# Designing a nanobody against RsfS

The target is the ribosomal silencing factor RsfS from an Armatimonadota bacterium.

Target sequence: MTTEEKVSVVLQALDERKAQEIRVLDVSERTQLTDRLIICSGTSNIHIRAVVDRILEMMKERGIKGIRCEGYREARWVLIDFGDVVVHVFDPEERAYYRLEEFWTRAPRPAEASLPASQAG

Starting nanobody, numbered sequentially along the chain: QVQLQESGGGLVQAGGSLRLSCAVSGITVSDYDMYWYRQAPGKQRELVAIIDSFGLIGYADSAKGRFTISRDNTKNTVYLQMDNLKPEDTAVYYCNALTPSTNYWGQGTQVTVSS

A model of the two together, with the target as the first chain:
């Protein structure tokens, strides 16, 4: 499956479970480690788990297994890593508190992000 | 056991530069969102910079254009290069390693900028 096909499947799952405040960010020119971030909110831990479960189910039906899923038990911030696509499902308070989305939307200069160009400590 | 050890703080004149280091053991820095925070006396702790587990970098407005976060995965170390320092940058600077499941803090290093 292409990256865009994976994004489409995730967005369908989000729509089916009424996830809120959905954003898709193209990060392919900012890092080599992933290409797309999908960010959304759920209204409760039960809702967040239902959203995450649907994403995992629909991706599994298409032969795509998550590399990493973190935070599922507490369901305040859940990260699902599919490689070229990463999904974040937040409680709104956690989304505002960490402000990760604000930083992800800023494009650093390549020299600011590069390794091993960083000086040793 | 997980340890985050900040170093590189000190006294510097305004306009000067410092480089902070966060040497990490017990975890792999590239698996974590790595933050620099700071806290001045009588103020709330504020976020300064982030390099996330996917290498995406962000800065608070107060740091933008003057500070540079970087990561050396070979040394398991995160850096904060601070240029053109101002008295309002005076604070204890903290390294933080975060995933949705875990949250580790360093002990902090003092940065003091004199006019």
């Amino acid at each position: 499956m292409t990256t865009e096909e994976k994004v489409s499947v995730v967005l369908q799952a989000l729509d089916e479970r009424k996830a809120q405040e959905i954003r898709v960010l193209d990060v392919s020119e900012r890092t080599q480690l992933t290409d797309r971030l999908i960010i959304c909110s759920g209204t409760s831990n039960i809702h967040i788990r239902a959203v995450v479960d649907r994403i995992l189910e629909m991706m599994k039906e298409r032969g795509i297994k998550g590399i990493r899923c973190e935070g599922y038990r507490e369901a305040r911030w859940v990260l699902i890593d599919f490689g070229d696509v990463v999904v974040h499902v937040f409680d709104p308070e956690e989304r505002a508190y960490y402000r990760l989305e604000e930083f992800w939307t800023r494009a650093p200069r390549p020299a600011e992000a590069s390794l091993p160009a960083s000086q040793a400590g | 056991q997980v340890q985050l050890q900040e170093s590189g703080g000190g006294l510097v004149q305004a306009g000067g530069s410092l480089r902070l280091s966060c040497a990490v053991s017990g975890i792999t820095v590239s698996d974590y969102d790595m933050y620099w925070y700071r806290q001045a006396p009588g103020k709330q702790r504020e976020l300064v910079a982030i390099i996330d587990s996917f290498g995406l970098i962000g800065y608070a407005d107060s740091a933008k254009g003057r500070f540079t976060i970087s990561r050396d995965n070979t040394k398991n170390t995160v850096y904060l290069q601070m240029d053109n320092l101002k008295p309002e940058d005076t604070a204890v600077y903290y390294c933080n390693a975060l995933t949705p499941s875990t949250n580790y803090w360093g002990q902090g290093t003092q940065v003091t900028v004199s006019s």

Every structure here is predicted, and every verdict on binding is computed from those structures rather than measured.

## 1. D52E, L56F and S101E

In the binder's CDR2 loop, D52 hydrogen-bonds to target W104, and L56 rests against target V27, R30, T31, L37 and W104. In CDR3, S101 hydrogen-bonds to the backbone of target G71. With all three enlarged, is this design a stronger or weaker binder than the current lead, the starting nanobody?

Result: Much weaker, by prediction. No reliable bound structure emerges, so the new contacts are unknown. Longer side chains could overshoot the hydrogen bonds or crowd the leucine's site. The lead is unchanged.

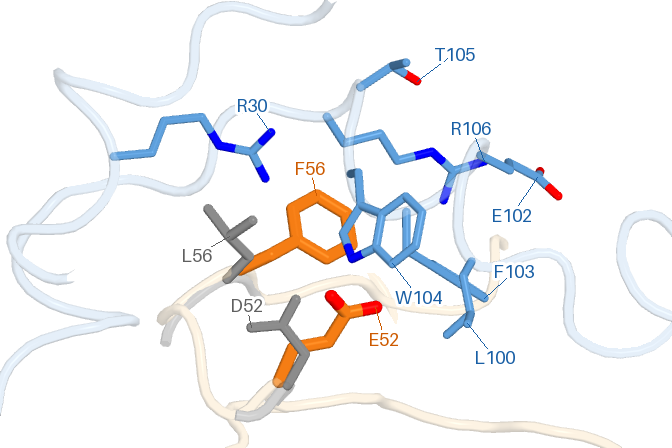
L56F and D52E are overlaid on the lead's pose near target R30, F103 and W104, with old side chains gray, new ones orange and target residues blue. Dashes in these pictures mark polar contacts in a single prediction; some don't hold up in repeat predictions, and the text doesn't count them.

## 2. D52F, G58Q and L98K

Binder D52 bonds to target W104, G58 in CDR2 grazes target F103, and L98 in CDR3 lies against target W77 and Y98. True or false: with these swaps, the design no longer binds as well as the current lead.

Result: True, it is predicted to bind far less well, and its placement is uncertain. Phenylalanine cannot accept aspartate's hydrogen bond, and lysine brings charge to an aromatic patch. Either might contribute, as might the added bulk at 58.

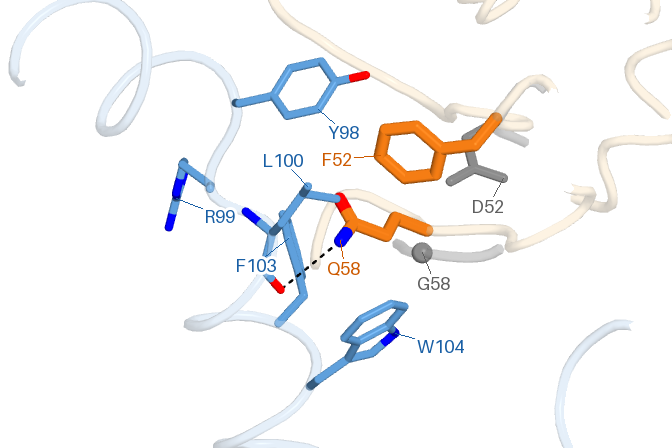
G58Q and D52F are shown near target L100, F103 and W104.

## 3. G58N and Y59L

Binder G58 only brushes target F103, while its neighbor Y59 makes a backbone hydrogen bond to target R106. Suppose both are swapped. What happens to binding?

Result: Predicted binding drops sharply, with no dependable pose. Leucine can make the same backbone bond, so the contacts offer no clear explanation. Perhaps this stretch needs glycine's small size or flexibility.

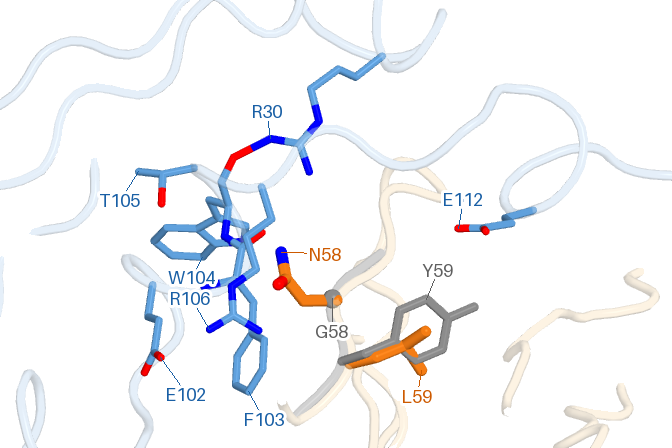
G58N and Y59L are overlaid on the lead's pose near target F103, W104 and R106.

## 4. D31R and F54M

D31, in the binder's CDR1, lightly touches target R68. F54, in CDR2, nestles against target L33, T34, D81 and V86 and makes a backbone hydrogen bond to target T31. Tighter or looser binding after these swaps?

Result: Far looser in the prediction, which finds no convincing complex. Arginine could be repelled by target R68, and flexible methionine may fill the ring's site poorly.

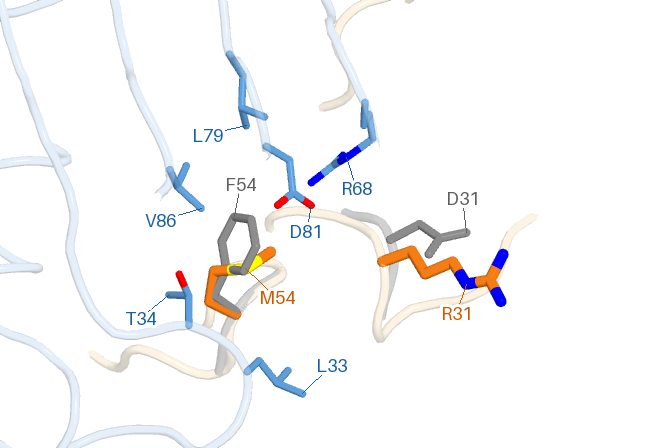
F54M and D31R are overlaid on the lead's pose near target L33, R68, D81 and V86.

## 5. F54V, I57T and N103E

Binder F54 sits against target L33, T34, D81 and V86. I57, also in CDR2, skims target F103, P108, E112 and A113, while N103 in CDR3 has no lasting contact. What are these swaps likely to do to binding?

Result: Likely diminish it. The predicted loss is plain, though smaller than the earlier ones, and the pose is unreliable. Valine may leave the ring's space partly empty, but the other swaps could matter too.

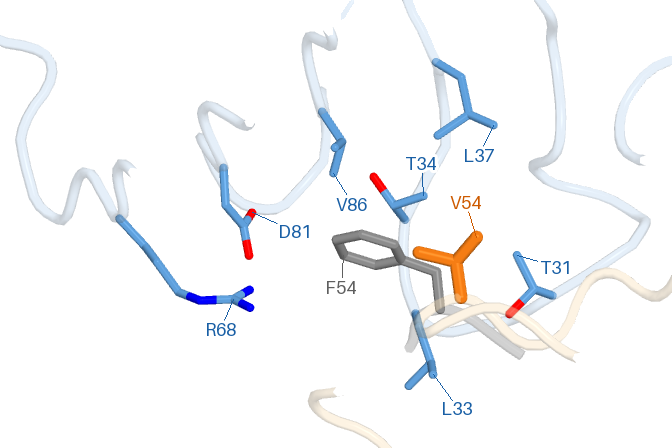
F54V is shown near target L33, T34, D81 and V86.

## 6. D33N and F54Y

Binder D33, in CDR1, just reaches target W77 and L100. The F54 ring lies against target L33, T34, V86 and the acidic D81. Is this design a stronger or weaker binder than the current lead?

Result: Stronger, by prediction, and it becomes the current lead, carrying both swaps forward. Y54 keeps the old contacts and adds a hydrogen bond to target D81, while N33 touches the same residues as lightly as before. Elsewhere, binder Y35 gains a hydrogen bond to the backbone of target Y98, and binder I50 now leans on target L100.

Tyrosine plausibly suits a site that is both greasy and polar, offering a ring to one part and a hydroxyl to the other. Removing the charge at 33 beside nonpolar residues may also help, and neither swap is tested alone.

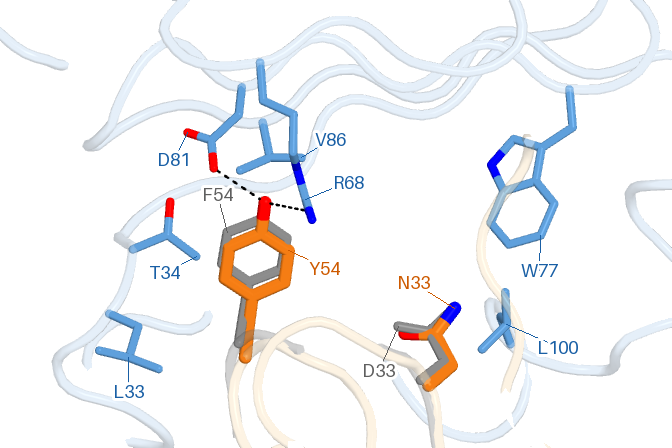
F54Y and D33N are shown near target L33, W77, D81 and L100.

## 7. D31N and T102G

In the current lead, binder D31 makes a backbone hydrogen bond to target R68, and T102 in CDR3 has no consistent partner. True or false: with these swaps, the design no longer binds as well.

Result: True, modelled binding is far poorer, with no trustworthy pose. The contacts do not explain this, since asparagine could keep a backbone bond. Glycine at 102 might make CDR3 too floppy.

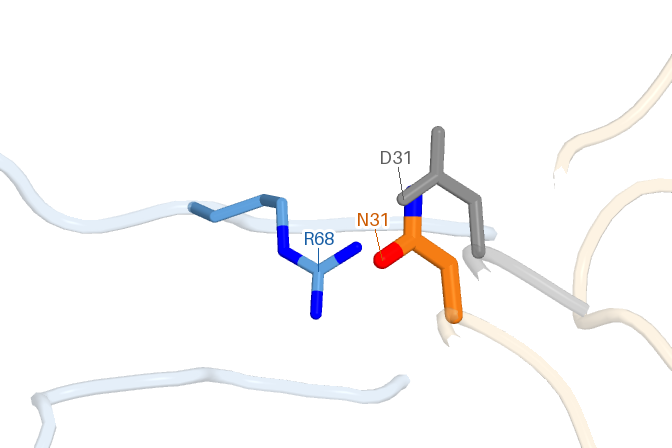
D31N is shown beside target R68.

## 8. D31N, S101T and T102G

Binder D31 bonds through its backbone to target R68, S101 bonds to the backbone of target G71, and T102 makes no stable contact. If all three change, what happens to binding?

Result: Expected binding falls steeply, and the pose is again unresolved. Threonine keeps a hydroxyl at 101, but it does not rescue the pair from design 7. Its own effect cannot be read here.

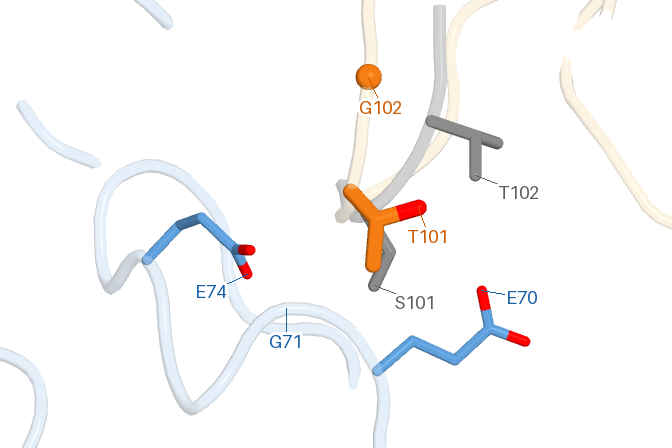
S101T and T102G are shown near target E70, G71 and E74.

## 9. Y54V, L56I and S101D

Binder Y54 fills the site by target L33 and V86 and bonds to target D81. L56 touches target V27, R30, T31 and W104, and S101 bonds to target G71. Tighter or looser binding after these swaps?

Result: Much looser, as computed, with no settled placement. Valine gives up both ring and hydroxyl, isoleucine branches closer to the backbone than leucine, and aspartate may be repelled by nearby target E70. Any of these could contribute.

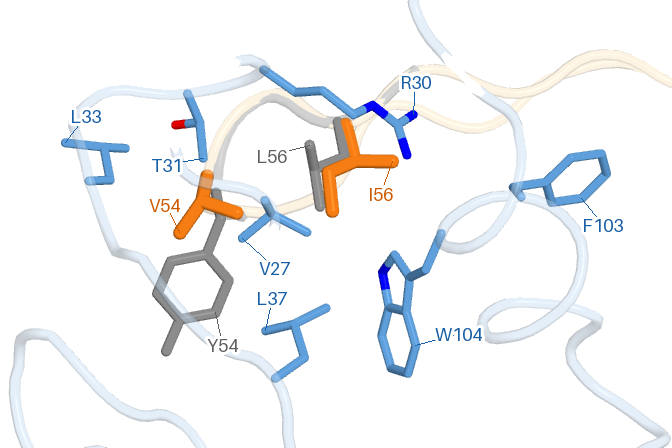
Y54V and L56I are overlaid on the lead's pose near target V27, T31, L33 and W104.

## 10. Y35Q, Y54N and P100G

Binder Y35, in CDR1, bonds to the backbone of target Y98, and Y54 both packs and bonds at target D81. P100, in CDR3, presses on target E70, W77 and L79. What are these swaps likely to do to binding?

Result: Likely reduce it greatly, and the prediction yields no credible pose. Glutamine and asparagine can hydrogen-bond but lack tyrosine's reach and broad face. Glycine also gives up proline's stiffness, so both packing and loop shape may suffer.

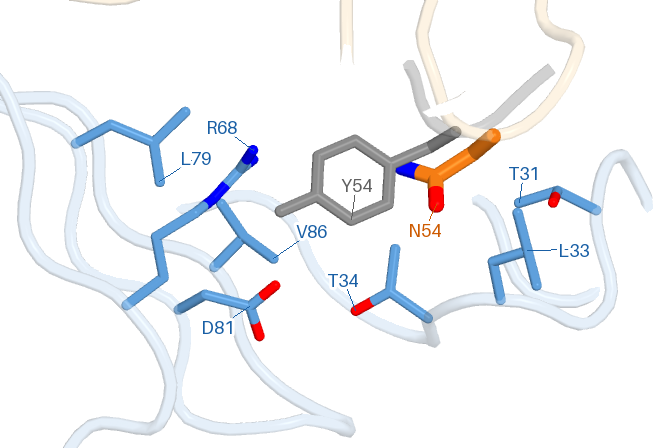
Y54N is overlaid on the lead's pose near target L33, T34, D81 and V86.

## 11. D52E, L98Y and T99I

Binder D52 bonds to target W104. In CDR3, L98 meets target W77 and Y98, and T99 hydrogen-bonds to target E70. Is this design a stronger or weaker binder than the current lead?

Result: Far weaker in the model, without a reliable complex. Glutamate and tyrosine may be too long for their sites, and isoleucine puts a larger, nonpolar group beside the acidic target E70.

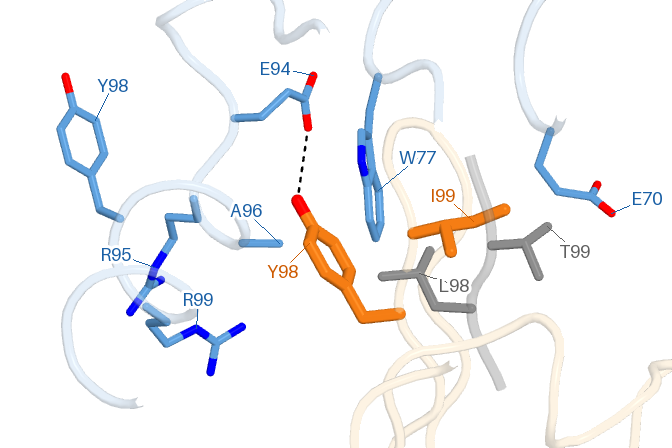
L98Y and T99I are shown near target E70, W77 and Y98.

## 12. Y54F, L56I and S101T

Binder Y54 bonds to target D81, L56 sits between target V27, R30, T31 and W104, and S101 bonds to target G71. True or false: with these conservative swaps, the design no longer binds as well as the current lead.

Result: True, it is predicted to bind much less well, and no pose is dependable. Phenylalanine cannot donate the bond to target D81, yet the starting nanobody docks with F54. That suggests the branched side chain at 56 or 101 adds to the loss.

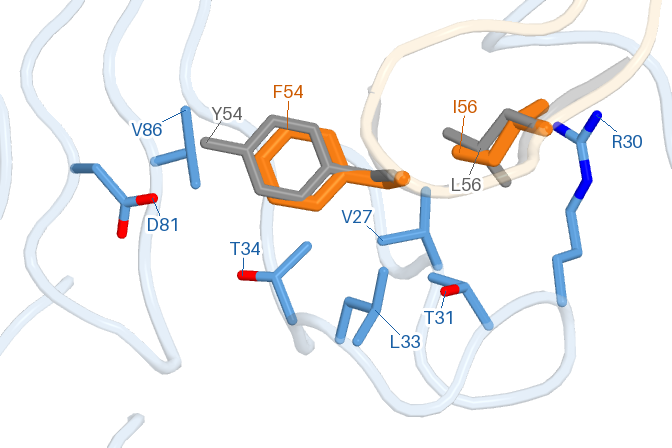
Y54F and L56I are overlaid on the lead's pose near target V27, T31, D81 and V86.

## 13. Y54V and P100Y

Binder Y54 covers target L33, T34, D81 and V86, while P100 fits against target E70, W77 and L79. Suppose the first shrinks and the second grows. What happens to binding?

Result: Computed binding decreases greatly, leaving the placement in doubt. Every design with valine at 54 has fared worse, consistent with a need for the ring. Tyrosine at 100 might also crowd the target or reshape CDR3.

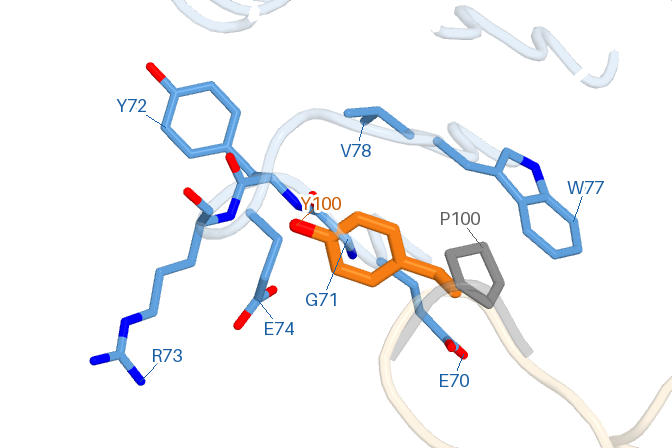
P100Y is overlaid on the lead's pose near target E70, G71 and W77.

## 14. D52E and I57N

Binder D52 bonds to target W104, and I57 now only grazes target R30. Tighter or looser binding after these swaps?

Result: Far looser, by prediction, with no firm pose. D52E recurs from designs 1 and 11, hinting that length matters here even when charge is kept. It always has company, however, so I57N may share the blame.

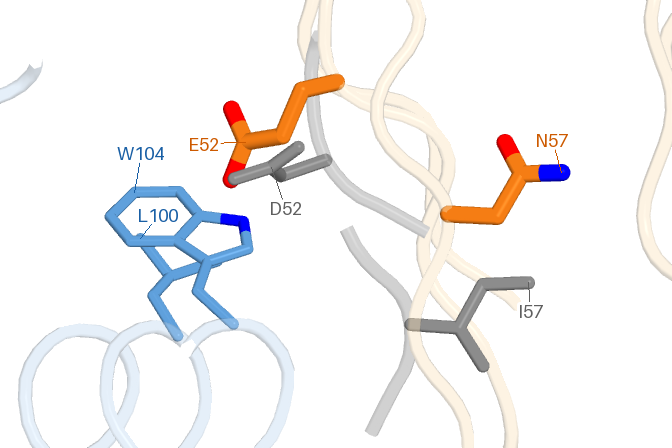
D52E and I57N are shown with target L100 and W104.

## 15. Y54R, G58P and S101R

Binder Y54 packs by target L33 and V86 and bonds to target D81. G58 brushes target F103, and S101 bonds to target G71. What are these swaps likely to do to binding?

Result: Likely weaken it severely, and the modelled pose is unreliable. Arginine at 54 could pair with target D81, but would also approach positive target R68. Proline may distort CDR2, and arginine may be too large at 101.

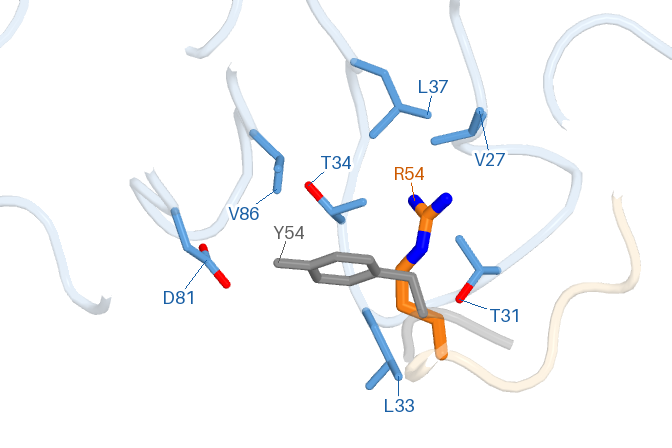
Y54R is overlaid on the lead's pose near target L33, T34, D81 and V86.

## 16. V29F, D31N and T99S

In the binder's CDR1, V29 has no regular target contact, and D31 makes a backbone bond to target R68. In CDR3, T99 bonds to target E70. Is this design a stronger or weaker binder than the current lead?

Result: Much stronger, by prediction, so all three swaps carry forward into the new lead. N31 packs against target R68 and hydrogen-bonds to target E70, and binder Y54 now bonds to target R68 too. S99 only skims target E70 and W77, binder S101 loses its bond to target G71, and F29 still makes no regular contact.

Neutral asparagine can donate a hydrogen bond to target E70, which would repel aspartate, and F29 may support the loop from within. Yet D31N also appears in designs 7 and 8, which fare poorly. Its value may depend on F29 or S99, or T102G may have masked it.

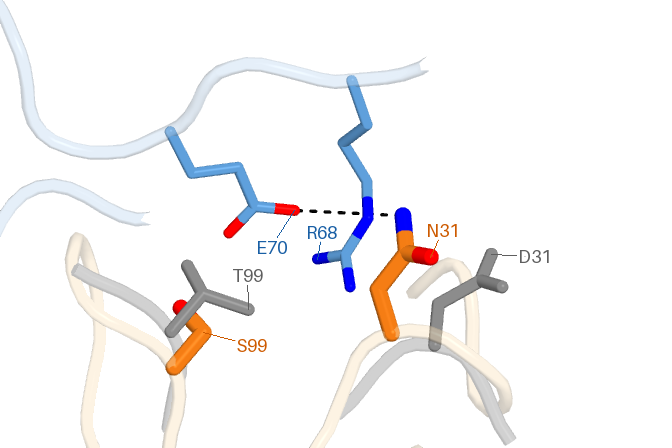
D31N and T99S are shown near target R68 and E70.

## 17. Y54F, L56Y and P100F

Binder Y54 bonds to target R68 and D81, L56 contacts target V27, R30, T31 and W104, and P100 rests on target E70 and W77. True or false: with these swaps, the design no longer binds as well as the current lead.

Result: True, predicted binding is far weaker, with no convincing pose. The hydroxyl at 54 is gone, and the rings at 56 and 100 may not fit, echoing designs 1 and 13.

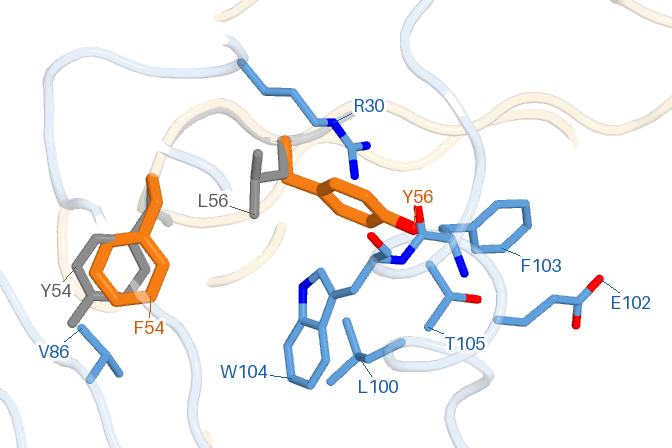
Y54F and L56Y are overlaid on the lead's pose near target R30, V86, F103 and W104.

## What the predictions favor

Design 16 is the best overall, with a confidently modelled interface and far better predicted binding than the start. It carries V29F, D31N, D33N, F54Y and T99S.

Final sequence: QVQLQESGGGLVQAGGSLRLSCAVSGITFSNYNMYWYRQAPGKQRELVAIIDSYGLIGYADSAKGRFTISRDNTKNTVYLQMDNLKPEDTAVYYCNALSPSTNYWGQGTQVTVSS

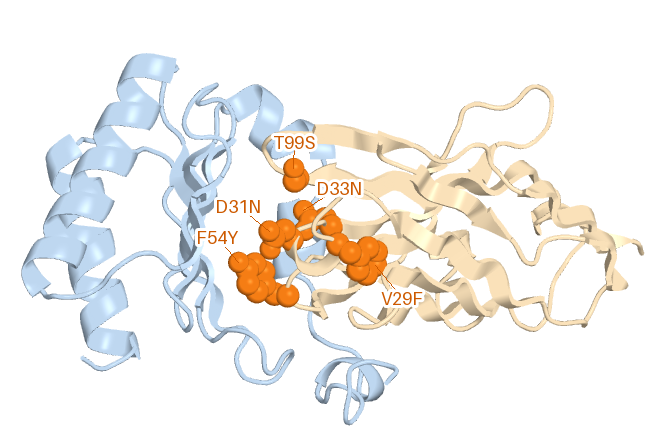
The final complex shows the target in pale blue, the binder in pale orange and the side chains that differ from the start as orange spheres.

Because swaps always come in groups, preferences at single positions are inferences. In CDR2, the predictions favor tyrosine at 54, with its ring against target L33, T34 and V86 and its hydroxyl near target R68 and D81. They also favor a short aspartate at 52 for target W104, leucine at 56 beside it, and glycine at 58.

In CDR1, the favored binder has neutral asparagines at 31, facing target R68 and E70, and at 33, against target L100, while its Y35 bonds to the backbone of target Y98. Nonpolar binder residues carry much of the rest: L47 and I50 cover target F103, and L98 and P100 cover target W77. Small serines are retained at binder positions 99 and 101.

The predictions argue against losing the ring at binder position 54, enlarging 52, 58, 98 or 100, putting a ring or isoleucine at 56, and placing glycine at 102. Overall, this target appears to want snug nonpolar packing, edged by polar groups of just the length needed to reach their partners.